Designing a nanobody against an insect phosphotyrosine phosphatase

How can a few loops cover greasy patches on a protein while also satisfying the charges around them? This site on low molecular weight phosphotyrosine protein phosphatase 1, from Endopterygota, mixes aromatic and aliphatic side chains with both acids and bases. Burying the nonpolar groups is favorable, but burying a charge without a partner is costly.

Target sequence: MVRKVLMICLGNICRSPIAEVVMVDTLEKANVKDVEVDSAAIGGWHVGNRADPRAISTLQKHGLKCTHIVRQIRKQDFSEFDYIFGMDEDNMSELRRLAPKGSKAELLMLGDFGLEKKNRIIEDPYYERGAEGFETAYQQCVVACAAFMKERLQK

Starting nanobody: QVQLQESGGGLVQSGGSLRLSCAASRNLKLYATVGWYRQAPGNQRELVASIEYDGSTKYVDSVKGRFTISRDIAENTVYLQMNSLNPEDTAVYYCKGALWLDFDLEDYWGKGTQVTVSS

Predicted starting complex, target first:
């Protein structure tokens, strides 16, 4: 049985592509099979683009490649995915509004896994001038994805 | 919940000014458009001004040069500055939002705020 994980942020160019790539890497390193990972946006204005160059560069520094093409979340995602992750409270509020009644997807905040309470929000780094916020988001994703995998995906 | 709440209405003399505020419960970047509408007794609700996600604005001819729509994304608030008011501007003013993504394709309305312009 294939489990499906969807990473969501506002624009799908910064946080959710990092989370997607980190989740895939985490699963591969733990030899966890039959898990598919994707990411998508709540907003539509970056659809068709690649991730932010700072997100790509941050992942490259850690030996990871990002080839994701931005897409918007769909109604069908709520029935196709087992887990849908937001990065912050605004994401969670929108996911709860969008989810059809009776959909199977479990709506979770990624930072609720493994991170200290003060650091559980994965902040939007888009408007920062440098790459520091992208590195912070990367490190949060490493901790959170590992904790989520151990809690929910490993036998 | 998607909620919009207007404030800033009241009674003002002809020639005066008011600033209306529309506080959004959701991040303003999630809205494709936010607009101000008004309805005088016995009339249909009409667009007054709107602001798009990219900051571009529209105005009905009767308010051009007198009214200015603006927004503060950090405060999740859209404003309508109304100058040179006249009695014909008397109406209930409504804030309306349309989200980028809404599977139900709903428009969201505030409860309205009364503007009364005395002669």
């Amino acid at each position: 049985m294939v489990r499906k994980v969807l990473m969501i942020c506002l624009g799908n160019i910064c946080r959710s592509p990092i989370a997607e790539v980190v989740m895939v890497d985490t699963l591969e390193k733990a030899n966890v099979k039959d898990v598919e990972v994707d990411s998508a946006a709540i907003g539509g204005w970056h659809v068709g683009n690649r991730a932010d160059p700072r997100a790509i560069s941050t992942l490259q520094k850690h030996g990871l490649k990002c080839t994701h093409i931005v897409r918007q979340i769909r109604k069908q995602d709520f029935s196709e995915f087992d887990y849908i992750f937001g990065m912050d409270e605004d994401n969670m509020s929108e996911l709860r509004r969008l989810a059809p009644k009776g959909s199977k997807a479990e709506l979770l905040m990624l930072g609720d896994f493994g991170l200290e309470k003060k650091n559980r929000i994965i902040e939007d780094p888009y408007y920062e001038r440098g790459a520091e916020g992208f590195e912070t988001a990367y490190q949060q994703c490493v901790v959170a994805c590992a904790a989520f995998m151990k809690e929910r995906l490993q036998k | 919940q998607v909620q919009l709440q207007e404030s800033g209405g009241g009674l003002v003399q002809s020639g005066g000014s008011l600033r209306l505020s529309c506080a959004a419960s959701r991040n303003l970047k999630l809205y494709a458009t936010v607009g101000w509408y008004r309805q005088a007794p016995g009339n249909q609700r009409e667009l007054v001004a709107s602001i798009e996600y990219d900051g571009s604005t529209k105005y009905v001819d009767s308010v051009k040069g007198r009214f200015t729509i603006s927004r503060d994304i950090a405060e999740n608030t859209v404003y309508l500055q109304m100058n040179s008011l006249n009695p014909e501007d008397t109406a209930v003013y409504y804030c309306k939002g349309a989200l980028w993504l809404d599977f139900d394709l709903e428009d969201y309305w505030g409860k309205g705020t009364q503007v009364t312009v005395s002669s």

All structures and binding outcomes here are computational estimates, and none has been measured. Numbering runs sequentially along each chain, with no antibody numbering scheme. Each mutant is compared with the parent sequence, meaning the best design so far. Mutated positions belong to the nanobody, and the residues they contact belong to the target.

1. What happens when R26N and N27R in CDR1 join W100M in CDR3? The predicted effect is negative, and the mutant has no reliable docked position. In the parent, Arg26 forms a salt bridge with target Glu94 and hydrogen bonds with Ser93, Asn27 grazes Asp90, and Trp100 rests on Trp45. Losing the salt bridge or the broad aromatic ring could explain the result.

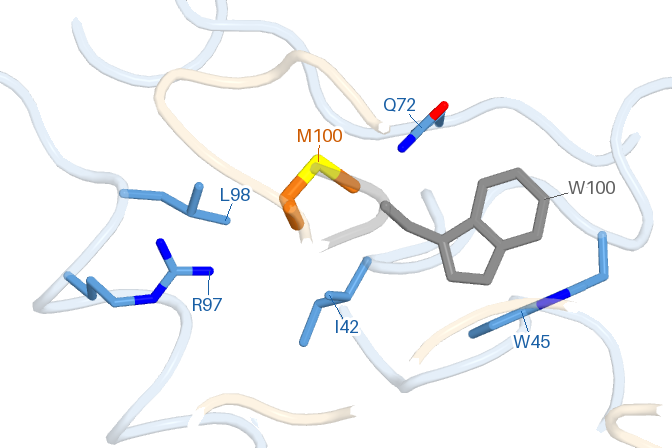
W100M near target Trp45, Ile42 and Gln72, with the old side chain in gray, the new one in orange and target residues in blue. The close-ups each come from a single predicted structure, whose polar contacts are dashed; the text counts only contacts that most of the models share.

2. How does CDR1 respond to K29Q and L30M? The modelled interaction gets weaker, with no dependable pose. The parent's Lys29 lies against target Leu10, Trp45 and Tyr127, hydrogen bonding to the last, while Leu30 contacts Leu10, Ile42 and Glu94. Glutamine lacks lysine's reach and charge, and methionine is more flexible than leucine; either may matter.

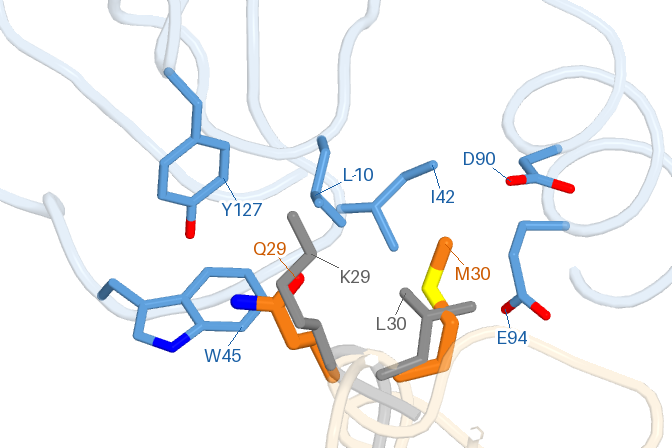
K29Q and L30M near target Leu10, Ile42, Trp45 and Tyr127.

3. What do L101E and Y108Q do in CDR3? They are predicted to weaken binding, and the placement becomes uncertain. Leu101 sits against target Gln72 and Leu98, with a backbone hydrogen bond to Arg97, which Tyr108 only brushes. A carboxylate may be a poor neighbor for Leu98.

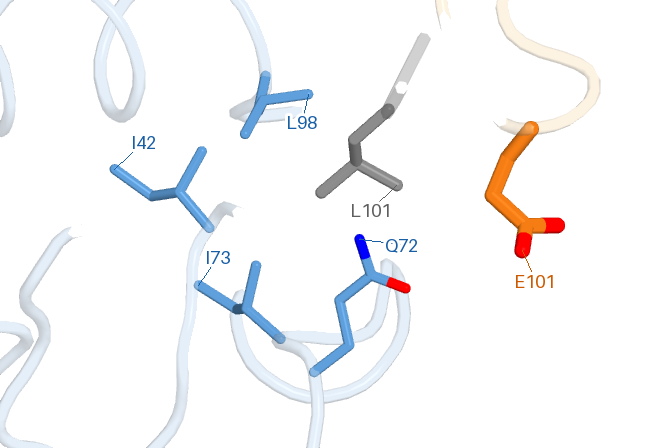
L101E laid onto the parent's pose, near target Gln72 and Leu98.

4. How do K29W, L30I and F103E fare together? The mutant is inferior by the score and finds no convincing pose. Two mutations reshape the CDR1 contact with target Leu10. The third replaces a CDR3 ring lying against Arg74, Lys75, Phe78 and Leu98. Glutamate might suit the two bases, but it probably cannot replace the ring's nonpolar packing.

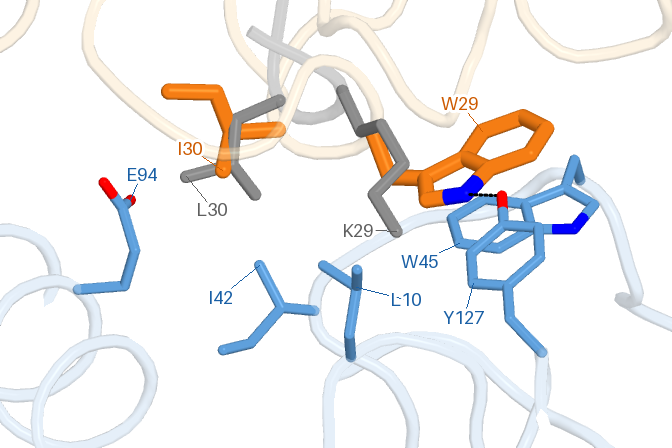
K29W and L30I near target Leu10, Ile42, Trp45 and Tyr127.

5. What if L101E is paired with L30G? The pair is predicted to be harmful, leaving the docking unresolved. Glycine removes the side chain that covers target Leu10 and Ile42, while glutamate replaces the leucine beside Leu98. Both loops plausibly lose hydrophobic contact.

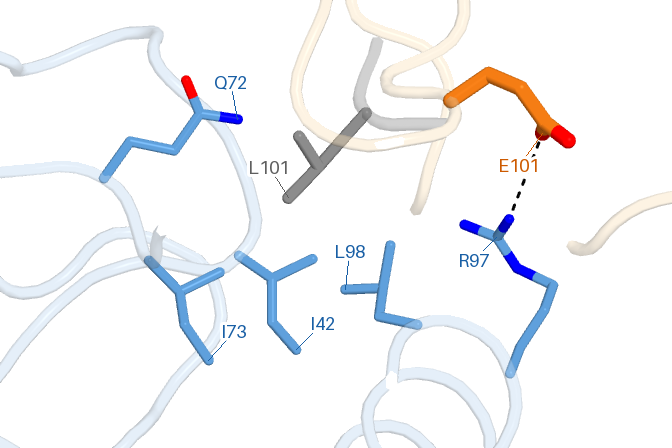
L101E near target Gln72, Arg97 and Leu98.

6. What comes of K29M with F103Y? Predicted binding weakens, and no trustworthy pose emerges. Methionine lacks the amino group that lets Lys29 hydrogen bond to target Tyr127. Tyrosine adds a hydroxyl to the ring beside Phe78 and Leu98, where it may lack room or a partner. The two effects cannot be separated.

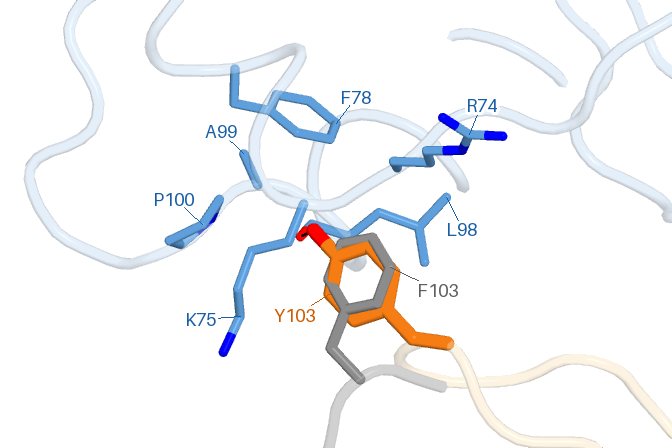
F103Y near target Arg74, Lys75, Phe78 and Leu98.

7. How does L101E behave alongside E106G? The predicted effect is negative, again without a reliable pose. Glu106 in CDR3 has no steady target contact to lose, though glycine could loosen the loop. Suspicion falls on Glu101, now shared by three inferior mutants but never tested alone.

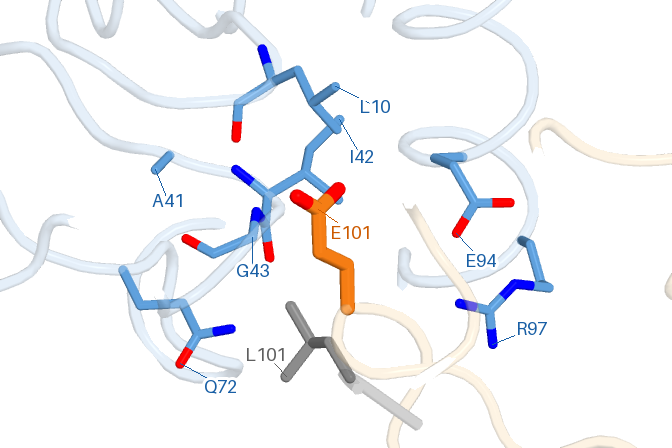
L101E laid onto the parent's pose, near target Ile42, Gln72 and Arg97.

8. What about L30R with L101P? The modelled interaction gets weaker and its geometry is uncertain. Arginine brings a charge to the position facing target Leu10 and Ile42, even though Glu94 could offer a partner. Proline constrains the backbone where Leu101 hydrogen bonds to Arg97. Either could disturb the fit.

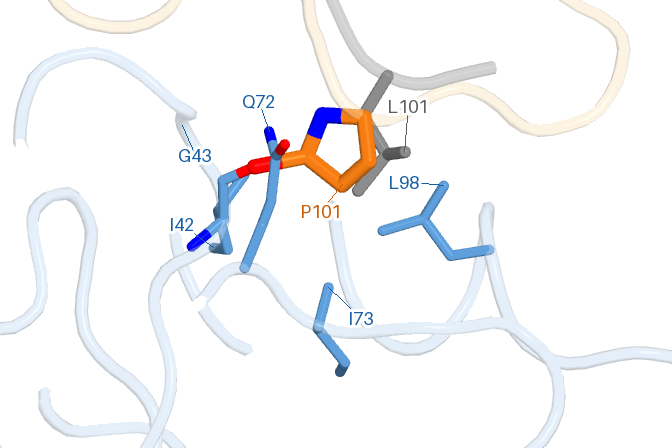
L101P near target Ile42, Gln72 and Leu98.

9. What does Y108I do alone? It is predicted to strengthen binding greatly, and this mutant becomes the parent sequence. Tyr108 only skims target Arg97 and Ile108 makes no steady contact, so the effect seems indirect. Elsewhere, nanobody Asn27 gains a hydrogen bond to Asp90, Lys29 a salt bridge to Asp124, and CDR2's Tyr53 a backbone hydrogen bond to Tyr127. Arg26 loses a hydrogen bond to Ser93 and its packing on Glu94, and Lys29 loses its hydrogen bond to Tyr127.

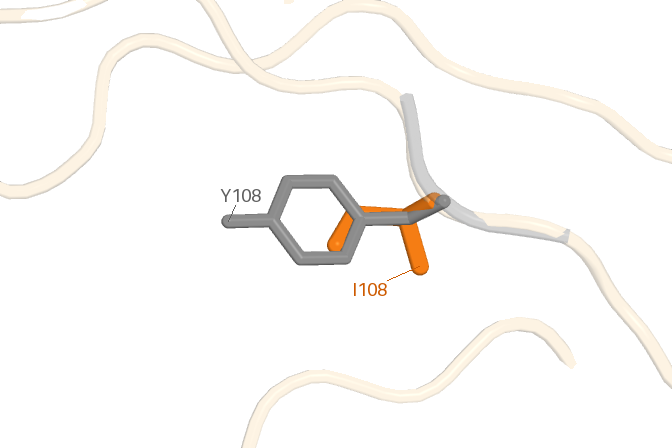
Y108I, with the old binder laid onto the new pose and no target residue close enough to draw.

10. What follows from L30W, W100T and L101V? The predicted effect is strongly negative, with no credible pose. In this parent, Leu30 contacts target Glu94, Leu101 grazes Arg97, and Trp100 spreads across Gly43, Gly44, Trp45 and Gln72. Glycines leave backbone exposed for a flat ring to cover, which threonine probably cannot do. The other two mutations may also contribute.

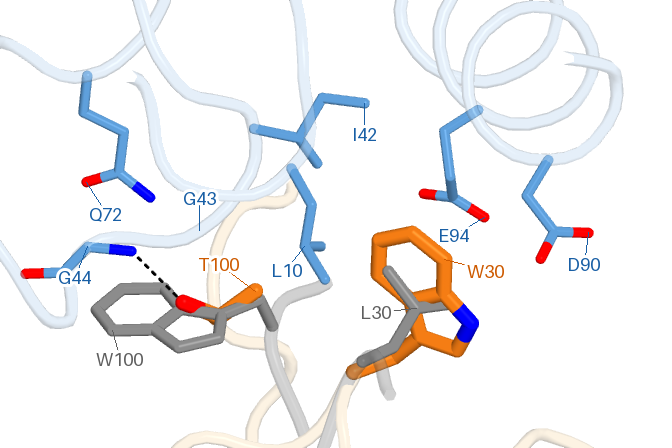
W100T and L30W near target Leu10, Gly43, Gly44, Gln72 and Glu94.

11. How does L30Y perform by itself? It is inferior by the score. Tyrosine keeps leucine's contact with target Glu94, adds Leu10, Ile42 and Asp90, and hydrogen bonds to Asn91. Nanobody Leu101 also regains its starting contacts. However, nanobody Tyr53 and Ile73 lose contacts with Tyr127, and Trp100 leaves Gln72. These distant losses may outweigh the gains.

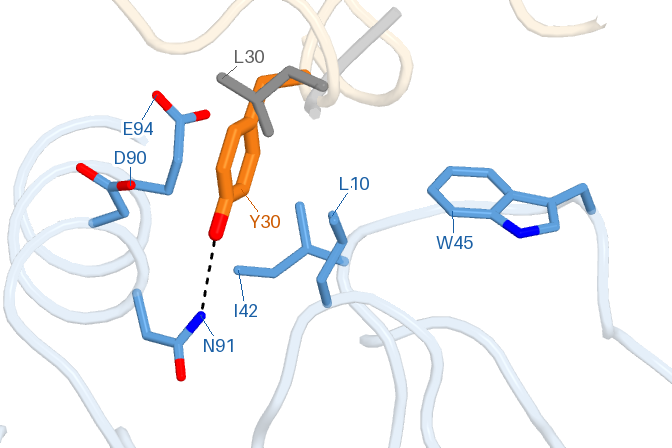
L30Y near target Leu10, Ile42, Asp90, Asn91 and Glu94.

12. What do N27R and L101Y achieve? They are predicted to be helpful, and both are carried forward. Where Asn27 hydrogen bonds to target Asp90, Arg27 packs against it and forms a salt bridge. Where Leu101 skims Arg97, Tyr101 lies against it. Charge pairing and an aromatic face beside arginine are both plausible gains, so neither gets sole credit.

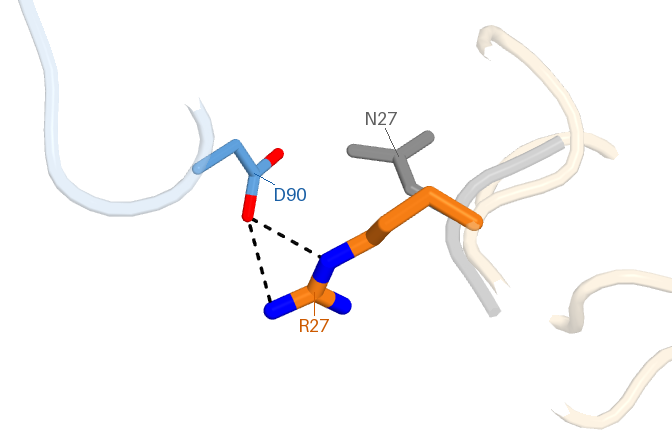
N27R beside target Asp90.

13. What happens when L30Y comes with Y31F and A32L? The modelled interaction gets stronger, making this the parent sequence. Tyr30 adds target Leu10 to the Glu94 contact. Phe31 makes a backbone hydrogen bond to Trp45, which Tyr31 only brushes; position 32 touches Trp45 lightly before and after. Nanobody Lys29 leaves Asp124 and Tyr127 for a salt bridge with Asp90, Arg27 loses its packing there, and Tyr101 gains a backbone hydrogen bond to Arg97. The value of Tyr30 may depend on its neighbors.

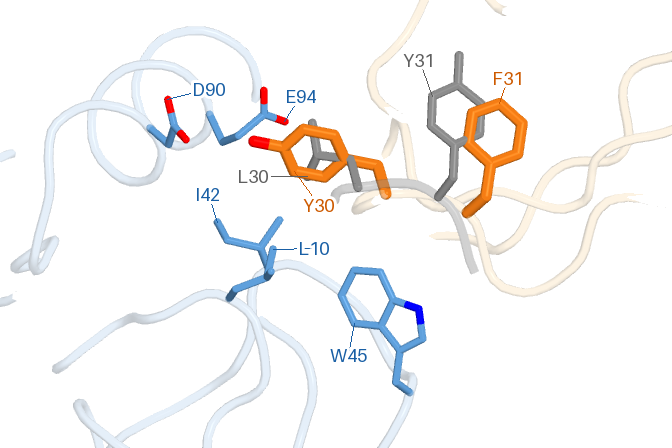
L30Y and Y31F near target Leu10, Trp45 and Glu94.

14. How does CDR3 take Y101R and F103W? They are predicted to weaken binding sharply, and the pose becomes unreliable. Arginine replaces the ring against target Arg97, putting like charges together. Phe103 nestles among Ile73, Arg74, Lys75, Phe78 and Leu98 with a backbone hydrogen bond to Gln72, and tryptophan may be too bulky there.

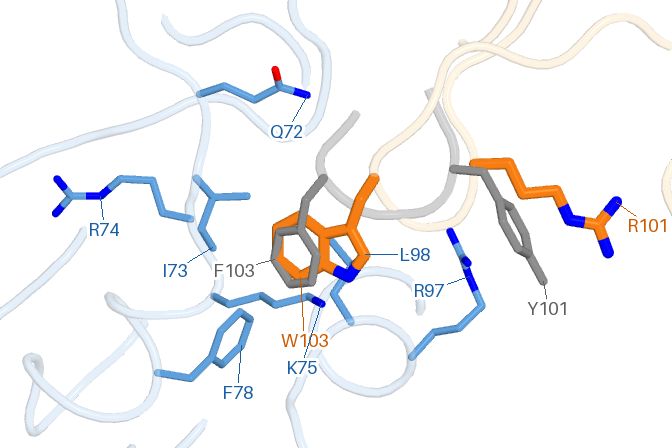
Y101R and F103W near target Gln72, Phe78, Arg97 and Leu98.

15. What does the isomer swap L32I do? Its predicted effect is negative. Isoleucine packs more closely on target Trp45 than leucine does, but nanobody Phe31 loses its backbone hydrogen bond to that residue. Branching next to the backbone may shift the loop out of alignment.

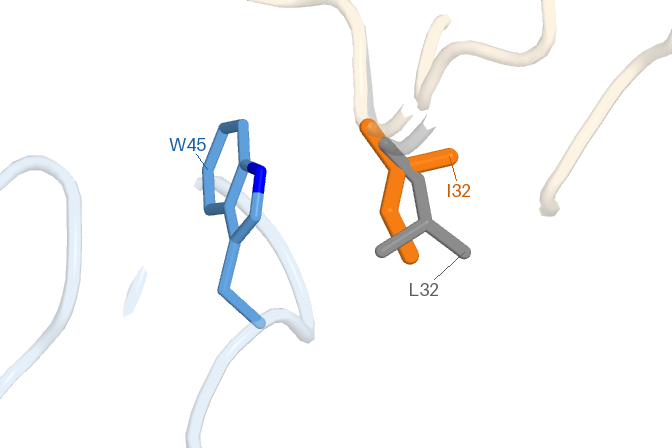
L32I beside target Trp45.

16. What results from L99A with the reversal I108Y? The mutant is superior by the score and becomes the parent sequence. Neither CDR3 position has a steady target contact before or after. Nanobody Tyr30 gains target Ile42 while Trp100 loses Gln72. These contacts do not clearly explain the improvement, though a change in loop shape is possible.

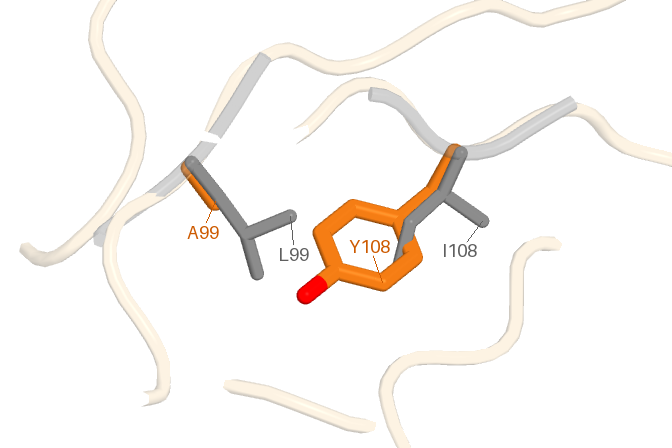
L99A and I108Y, with no target residue close enough to draw.

17. What does the reversal Y30L do here? It is predicted to be harmful. Leucine keeps target Glu94 but loses Leu10 and Ile42, and nanobody Lys29 loses its salt bridge to Asp90. Arg27 and Trp100 regain packing on Asp90 and Gln72, respectively, apparently too little to compensate. In this background, the larger ring seems the better fit.

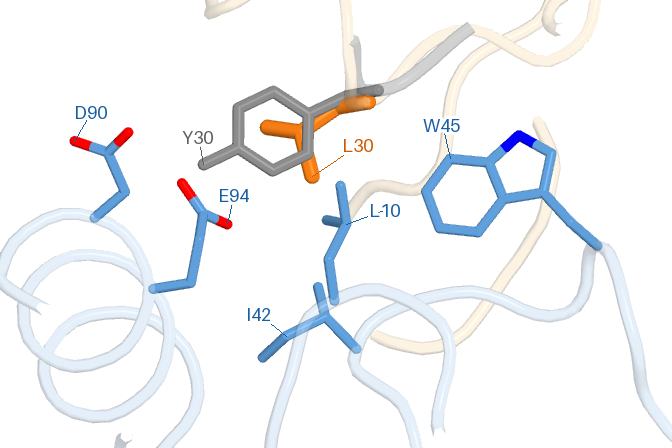
Y30L near target Leu10, Ile42, Asp90 and Glu94.

The best design is mutant 16, which differs from the start by N27R, L30Y, Y31F, A32L, L99A and L101Y. Its interface is modelled with confidence, and its predicted binding is far stronger than the starting nanobody's.

Final sequence: QVQLQESGGGLVQSGGSLRLSCAASRRLKYFLTVGWYRQAPGNQRELVASIEYDGSTKYVDSVKGRFTISRDIAENTVYLQMNSLNPEDTAVYYCKGAAWYDFDLEDYWGKGTQVTVSS

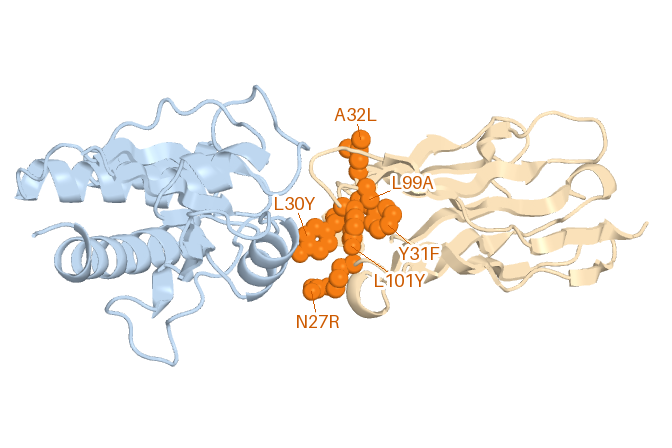
The whole final complex, with the target in pale blue, the binder in pale orange and side chains that differ from the start as orange spheres.

The predictions favor a positively charged CDR1 facing the target's acids: Arg26 pairs with Glu94, and Arg27 and Lys29 with Asp90. Given suitable neighbors, they favor tyrosine at position 30 over target Leu10 and Ile42. Target Trp45 is met by the Phe31 backbone and the rings of Tyr53 and Trp100, the last also covering Gly43 and Gly44. In CDR3, Tyr101 and the acidic Asp102 engage target Arg97, while Phe103 fills the patch around Phe78 and Leu98.

The predictions disfavor isoleucine at nanobody position 32. On the less certain evidence of combined mutations, they also argue against charge or proline at 101, a smaller side chain at 100, and replacing Arg26, Lys29 or Phe103. Positions with little target contact, such as 108, can still matter greatly, and the preferred residue there appears to depend on the rest of the sequence.